# Substitutions in a minibinder against an EthD domain-containing protein

The target is an EthD domain-containing protein from Pseudomonadota.

Target sequence: MLAFCAYYEGQVKGSEAEFDAYIQEVHLPLVAKYPKLQQLRFLKGMTREGLPPKFYLTFELFFKDWDDFEVAKISAERQLAVEDALKLEAMFDGKIHHVVYEMQDIPVAE

Starting binder sequence: SSYNDSLIAAMRAAGKMYIYAKEKGRGEEFLARIRSKAESKSADELRRLLYSVLYELEEEFGVSEEELEDTEDSPEGFLSVYDALSDFR

Predicted complex (target, then binder):
Amino acid sequence: MLAFCAYYEGQVKGSEAEFDAYIQEVHLPLVAKYPKLQQLRFLKGMTREGLPPKFYLTFELFFKDWDDFEVAKISAERQLAVEDALKLEAMFDGKIHHVVYEMQDIPVAE
Amino acid sequence: SSYNDSLIAAMRAAGKMYIYAKEKGRGEEFLARIRSKAESKSADELRRLLYSVLYELEEEFGVSEEELEDTEDSPEGFLSVYDALSDFR
Repeated sequence: MLAFCAYYEGQVKGSEAEFDAYIQEVHLPLVAKYPKLQQLRFLKGMTREGLPPKFYLTFELFFKDWDDFEVAKISAERQLAVEDALKLEAMFDGKIHHVVYEMQDIPVAE
Repeated sequence: SSYNDSLIAAMRAAGKMYIYAKEKGRGEEFLARIRSKAESKSADELRRLLYSVLYELEEEFGVSEEELEDTEDSPEGFLSVYDALSDFR
């Protein structure tokens, strides 16, 4: 299983409520259309011990393997999402980092 | 905004050049030029970078802007350029 993650490091230029709504209601629905995508997860960074989060938000895409990831990577669906992301990034003052992880589930104690 | 639309247009043009270069066995050379120069650039700087690299390769290949315009858009071309500009590096 692969996890492709986007990390938003920085701050929203305008209204956070409008930015968060746009990502969840417009942008991520485009990402949800990627071929071979198994799961899409949105993570909102939270204040902890009075400190702001390192990342404003993260979203995570899960694929079975590299072959499925590659199908999505060059897809027309991804091009539309990337074009929207370029417009969306004008609302964000910071950087967007991407990492691909090999994912393994570790059993937890009962 | 027209600012990000201008970058998208530059990325579409660069994507067509990538496909053209790939067909001649030079696709990775094109992407490497972009990667080496893309770090910590604004959208306007990236747009100018893309057109600078396009100009160099048009000269090297002897390909015109009209020939590139006649090249069909593809997700592969556009996304290969985007990934070379992004933090996949």

The structures and binding effects described here, however plausible, are computed rather than measured.

## Binder helices 5 and 1

In step 1, the binder substitutions F78H and D87E are predicted to leave the hold on the target far looser than in the starting design. Binder F78 lies against target Q79, V82 and E83, while D87 only grazes the target. The variant cannot be placed reliably, so a poor fit of the more polar histidine is only an inference. The starting sequence remains the working design.

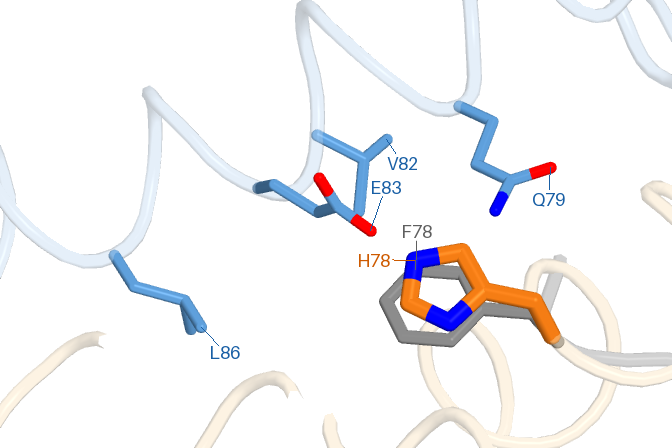
F78H beside target Q79, V82, E83 and L86, with the old side chain gray, the new one orange and target residues blue. The close-ups each come from a single predicted structure, whose polar contacts are dashed; only those that persist from model to model count as bonds in the text.

In step 2, D5Q with F88N is neither a gain nor a loss in predicted binding, and is not kept. Binder F88 rests on target F4 and H98, whereas asparagine only brushes H98. Binder positions 4 and 5 also lose touch with target K87. The aromatic contact at position 88 thus appears dispensable here.

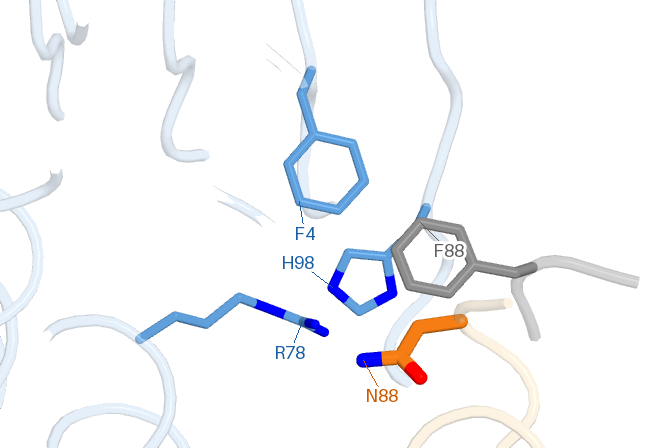
F88N with target F4, R78 and H98.

With R12Y and A43K in step 3, the modelled interaction is reinforced, and both enter the working design. Binder R12 forms a salt bridge with target E83; tyrosine instead lies against that residue and hydrogen-bonds to both it and target Q79. Binder K43 comes within reach of target E89 and G94. Binder F78 and Y82 gain packing against target L86, although binder N4 loses its hydrogen bond there. Either substitution could account for the gain.

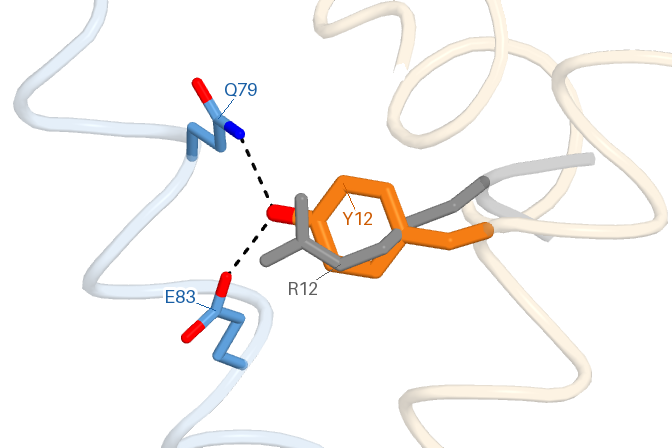
R12Y with target Q79 and E83.

Following D5E and S74A in step 4, the target is expected to be bound worse than by the working design, and both are dropped. Neither position has a lasting target contact before or after. Binder F78 parts from target L86 while other packing appears, so the contacts offer no clear explanation.

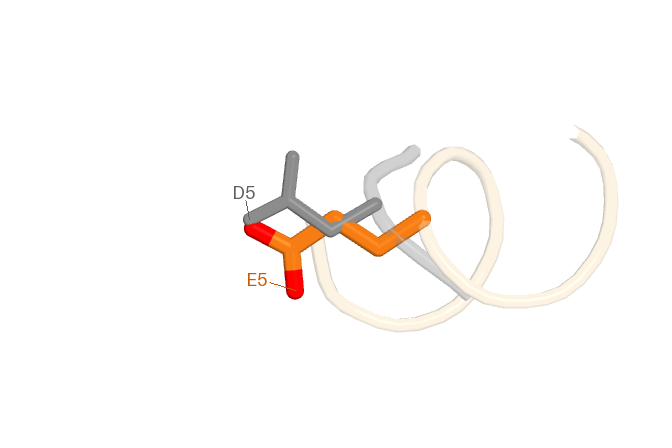
D5E, with no target residue near enough to show.

## Helix 5 and the target surface from K73 to E83

In step 5, F78I and F88L loosen the predicted hold and are discarded. Binder F78 spans target Q79, V82, E83 and L86, of which isoleucine reaches only Q79. Leucine at 88 keeps none of the ring's contacts with target F4, F69, K73, R78 and H98. Since step 2 tolerates losing F88, the missing ring at 78 is the likelier cause, though the background has changed.

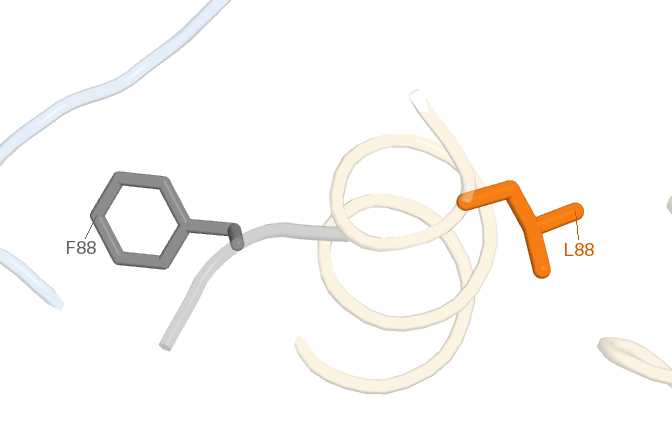
F88L, with the old binder overlaid on the new pose and no target residue near enough to show.

For computed binding, the combination of F78P, L79A and R89W in step 6 is a large setback and is rejected. No dependable complex emerges. Proline removes the ring at 78 and may distort helix 5, while alanine is probably too short to replace binder L79 against target I74, R78 and V82. Binder R89 has no stable contact to lose.

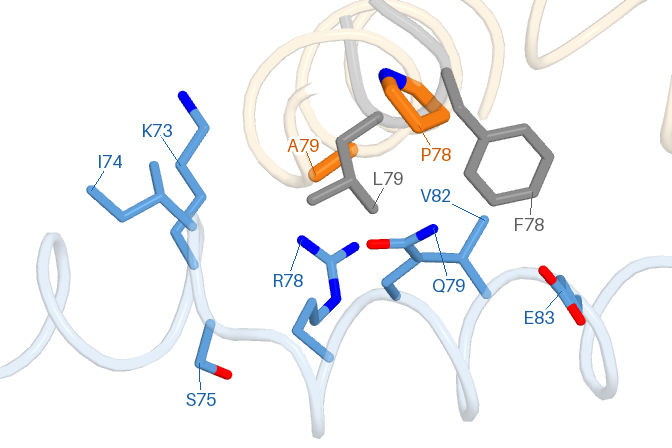
L79A and F78P with target residues including I74, R78, Q79, V82 and E83.

Under K43R, P75K and F88W in step 7, the predicted strength of the interaction is essentially undisturbed, and the working design stands. Binder R43 and K75 hydrogen-bond to the backbone of target L86 and I74, respectively. Tryptophan at 88 retains target F4 and F69 but gives up K73, R78 and H98. Gains and losses may cancel, or the new bonds may merely replace bonds to water.

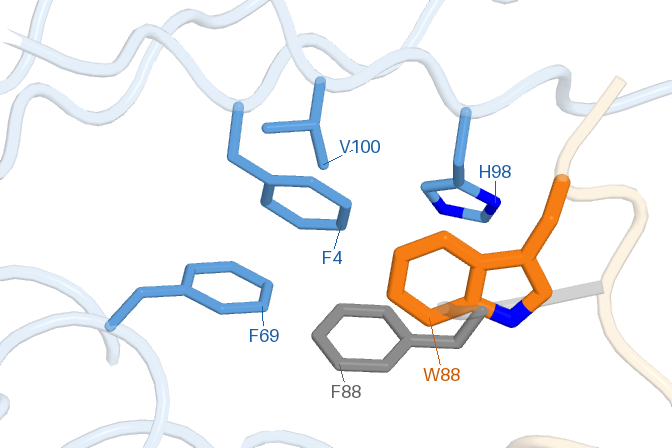
F88W with target F4, F69, H98 and V100, the old binder overlaid on the new pose.

After Y12R, Y20F and L79N in step 8, the target is predicted to be bound better, and all three are carried forward. Where leucine offers only packing, binder N79 hydrogen-bonds to the backbone of target K73 and S75 while resting against target R78 and Q79. A short amide plausibly suits this spot, where a target helix gives way to a loop and backbone groups become available. Binder R12 restores the salt bridge to target E83, and position 20 makes no persistent contact. The individual contributions are not separated.

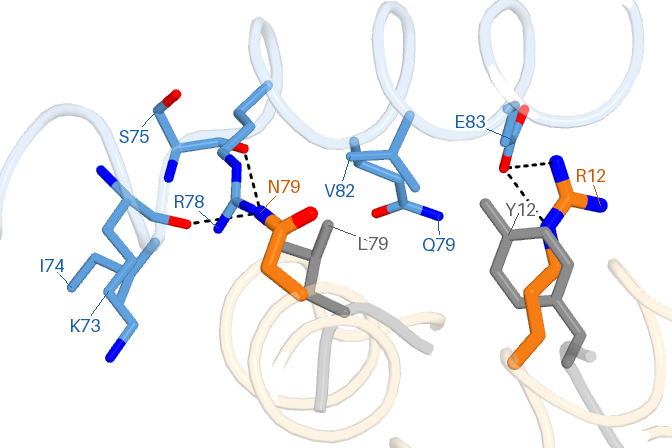
L79N and Y12R with target residues including K73, S75, R78, Q79 and E83.

## Helix 1, the binder's tail and the region of target L86

In step 9, N4W and Y82L leave the modelled hold far looser and are not adopted. Tryptophan trades the hydrogen bond from binder N4 to the backbone of target L86 for contact with target A90, and binder I8 loses its packing on target L86. Leucine at 82 still meets target V82, as tyrosine does. Bulk at position 4 may displace helix 1, but losing the tyrosine could also matter.

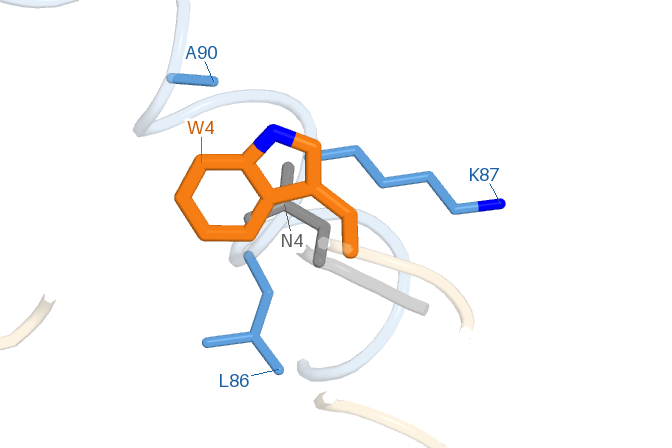
N4W with target L86, K87 and A90.

In terms of predicted binding, M11V with P75V in step 10 is a large move backward, and neither is kept. Binder M11 reaches target L86, which the shorter valine does not. Valine at 75 keeps target A76 and adds S75. The binder also loses the N4 hydrogen bond and a salt bridge from K43 to target E89. Poorer fit around target L86 is one possible cause, and valine's low helix propensity another.

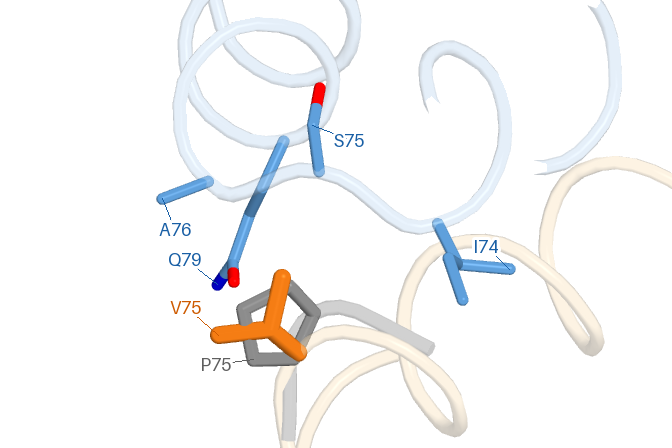
P75V with target I74, S75, A76 and Q79.

Through N4A, V53I and D87P in step 11, the computed interaction is strengthened, and the three join the working design. Alanine gives up the hydrogen bond to target L86 and settles against target K87, which gains a salt bridge with binder D5. Binder positions 53 and 87 have no sustained contact in either form. Together with step 9, this suggests that a small residue suits position 4, although neither step isolates it.

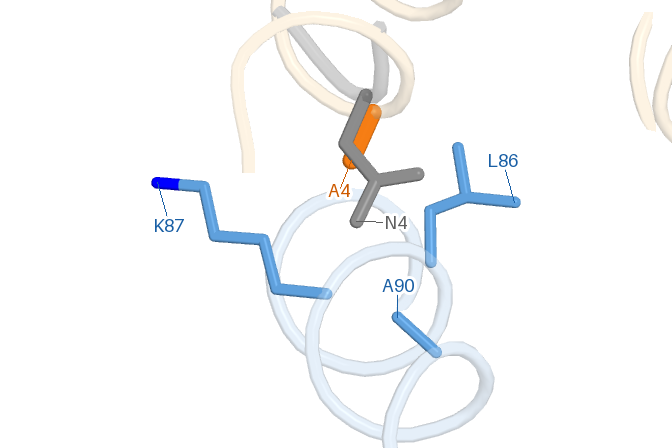
N4A with target L86, K87 and A90.

Following E65V and R89L in step 12, the target is expected to be bound better, and both are retained. Binder position 65 stays out of contact, and L89 only skims target L86 and E89. Elsewhere, binder L7 meets target L86, I8 meets target K87, and R47 pairs with target E89, while the binder's D5 salt bridge and M11 packing disappear. The benefit may therefore come indirectly, from a shift in how the binder sits.

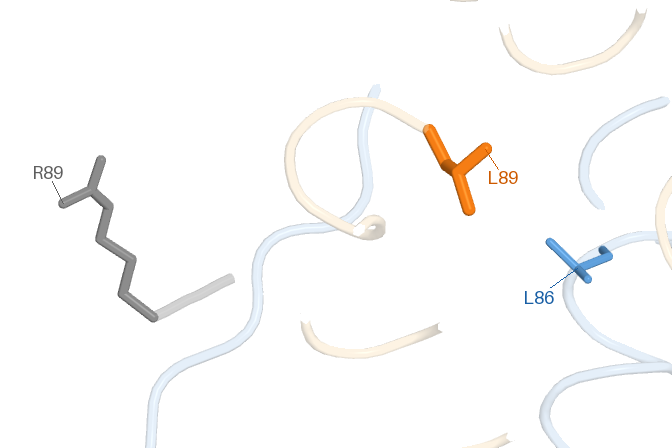
R89L with target L86, the old binder overlaid on the new pose.

## Helix 5 and the binder's middle helices

In step 13, R47K, P75L and N79M make the predicted hold far looser and are set aside. They alter the binder's partners for target E89, A76 and the K73 and S75 backbone, respectively. Methionine cannot reproduce the amide's hydrogen bonds, but the modelled complex is too uncertain to show which change matters.

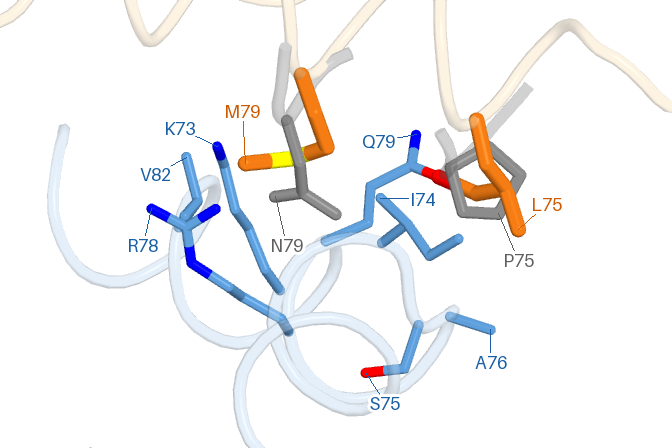
N79M and P75L with target residues including K73, I74, S75, A76 and R78.

In step 14, E39S with S80A brings neither gain nor loss in modelled binding, and the working design is unchanged. This fits the lack of lasting target contact at either position, before or after.

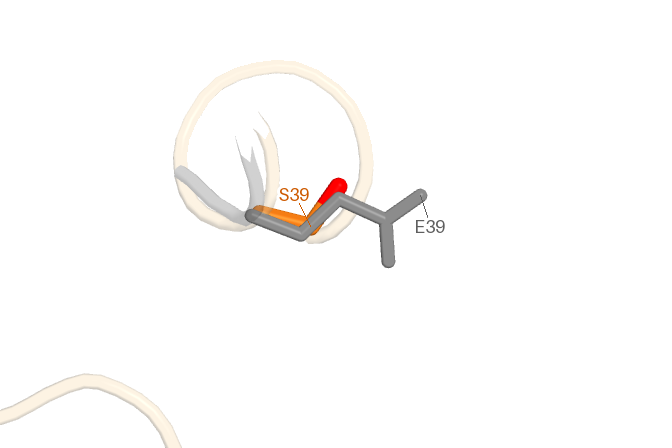
E39S, with no target residue near enough to show.

Owing to D5I and N79M in step 15, the predicted interaction is undermined, and both are dropped. Methionine lies along target K73, I74, R78, Q79 and V82, but the backbone hydrogen bonds vanish, as does the salt bridge from binder D83 to target K73. Binder position 5 loses only a glancing contact with target K87. Broader packing at 79 apparently does not repay the lost polar bonds, in line with steps 8 and 13.

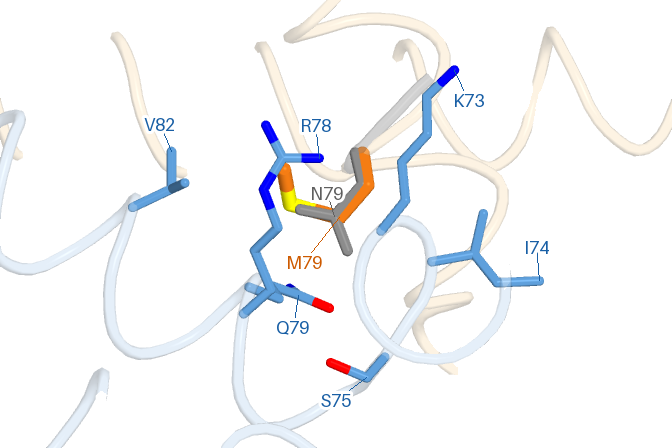
N79M with target K73, I74, S75, R78, Q79 and V82.

After R47Q, P75Y and Y82A in step 16, the target is predicted to be bound worse, and none is kept. Glutamine forfeits the salt bridge to target E89, and alanine scarcely reaches target V82, which binder Y82 covers. Tyrosine at 75 adds target S75 to the existing contact with A76, apparently without making up for those losses.

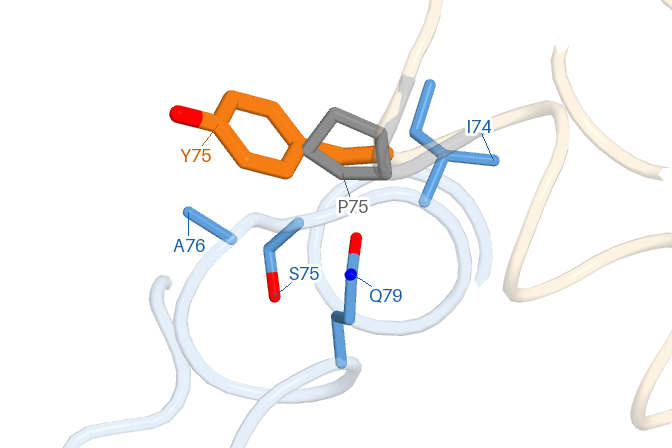
P75Y with target I74, S75, A76 and Q79.

In step 17, R47S and L89I leave the computed hold about as it was and are not carried forward. Serine loses the salt bridge to target E89, but binder K43 takes it over. Binder I89 and M11 close onto target L86 as binder L7 withdraws. Both target residues thus seem to accept alternative partners, which hints that the loss in step 16 involves more than R47.

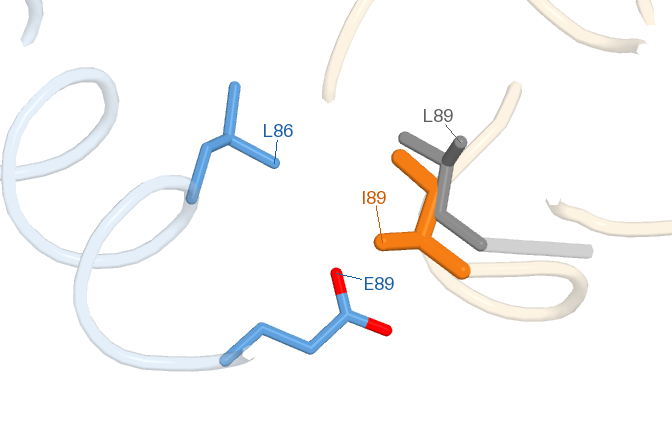
L89I with target L86 and E89.

## The interface as a whole

The best design is the one reached in step 12, predicted to bind far better than the start. It carries N4A, Y20F, A43K, V53I, E65V, L79N, D87P and R89L, and its interface is modelled with confidence.

Final binder sequence: SSYADSLIAAMRAAGKMYIFAKEKGRGEEFLARIRSKAESKSKDELRRLLYSILYELEEEFGVSVEELEDTEDSPEGFNSVYDALSPFL

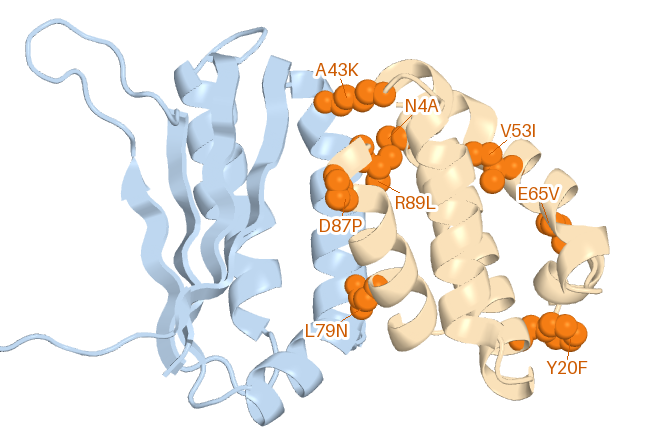
The final complex, with the target pale blue, the binder pale orange and side chains that differ from the start as orange spheres.

The predictions favor an interface carried by binder helices 5 and 1, though all the evidence comes from grouped substitutions. On helix 5, they favor phenylalanine at 78 across target Q79, V82 and E83, asparagine at 79 for the backbone of target K73 and S75, and tyrosine at 82 over target V82. Binder D83 supplies a negative charge for target K73 and R78, while P75 and E76 rest on target A76 and I74.

On helix 1, they favor a small residue at 4 beside target K87 and aliphatic side chains at 7 and 8 against target L86. Position 12 can serve target E83 with arginine or tyrosine. A basic residue at binder position 43 or 47 complements target E89.

The changes to avoid are those that accompany weaker predicted binding: replacing F78, shrinking Y82, exchanging N79 for methionine, placing tryptophan at 4, shortening M11 to valine, or putting valine, leucine or tyrosine at 75.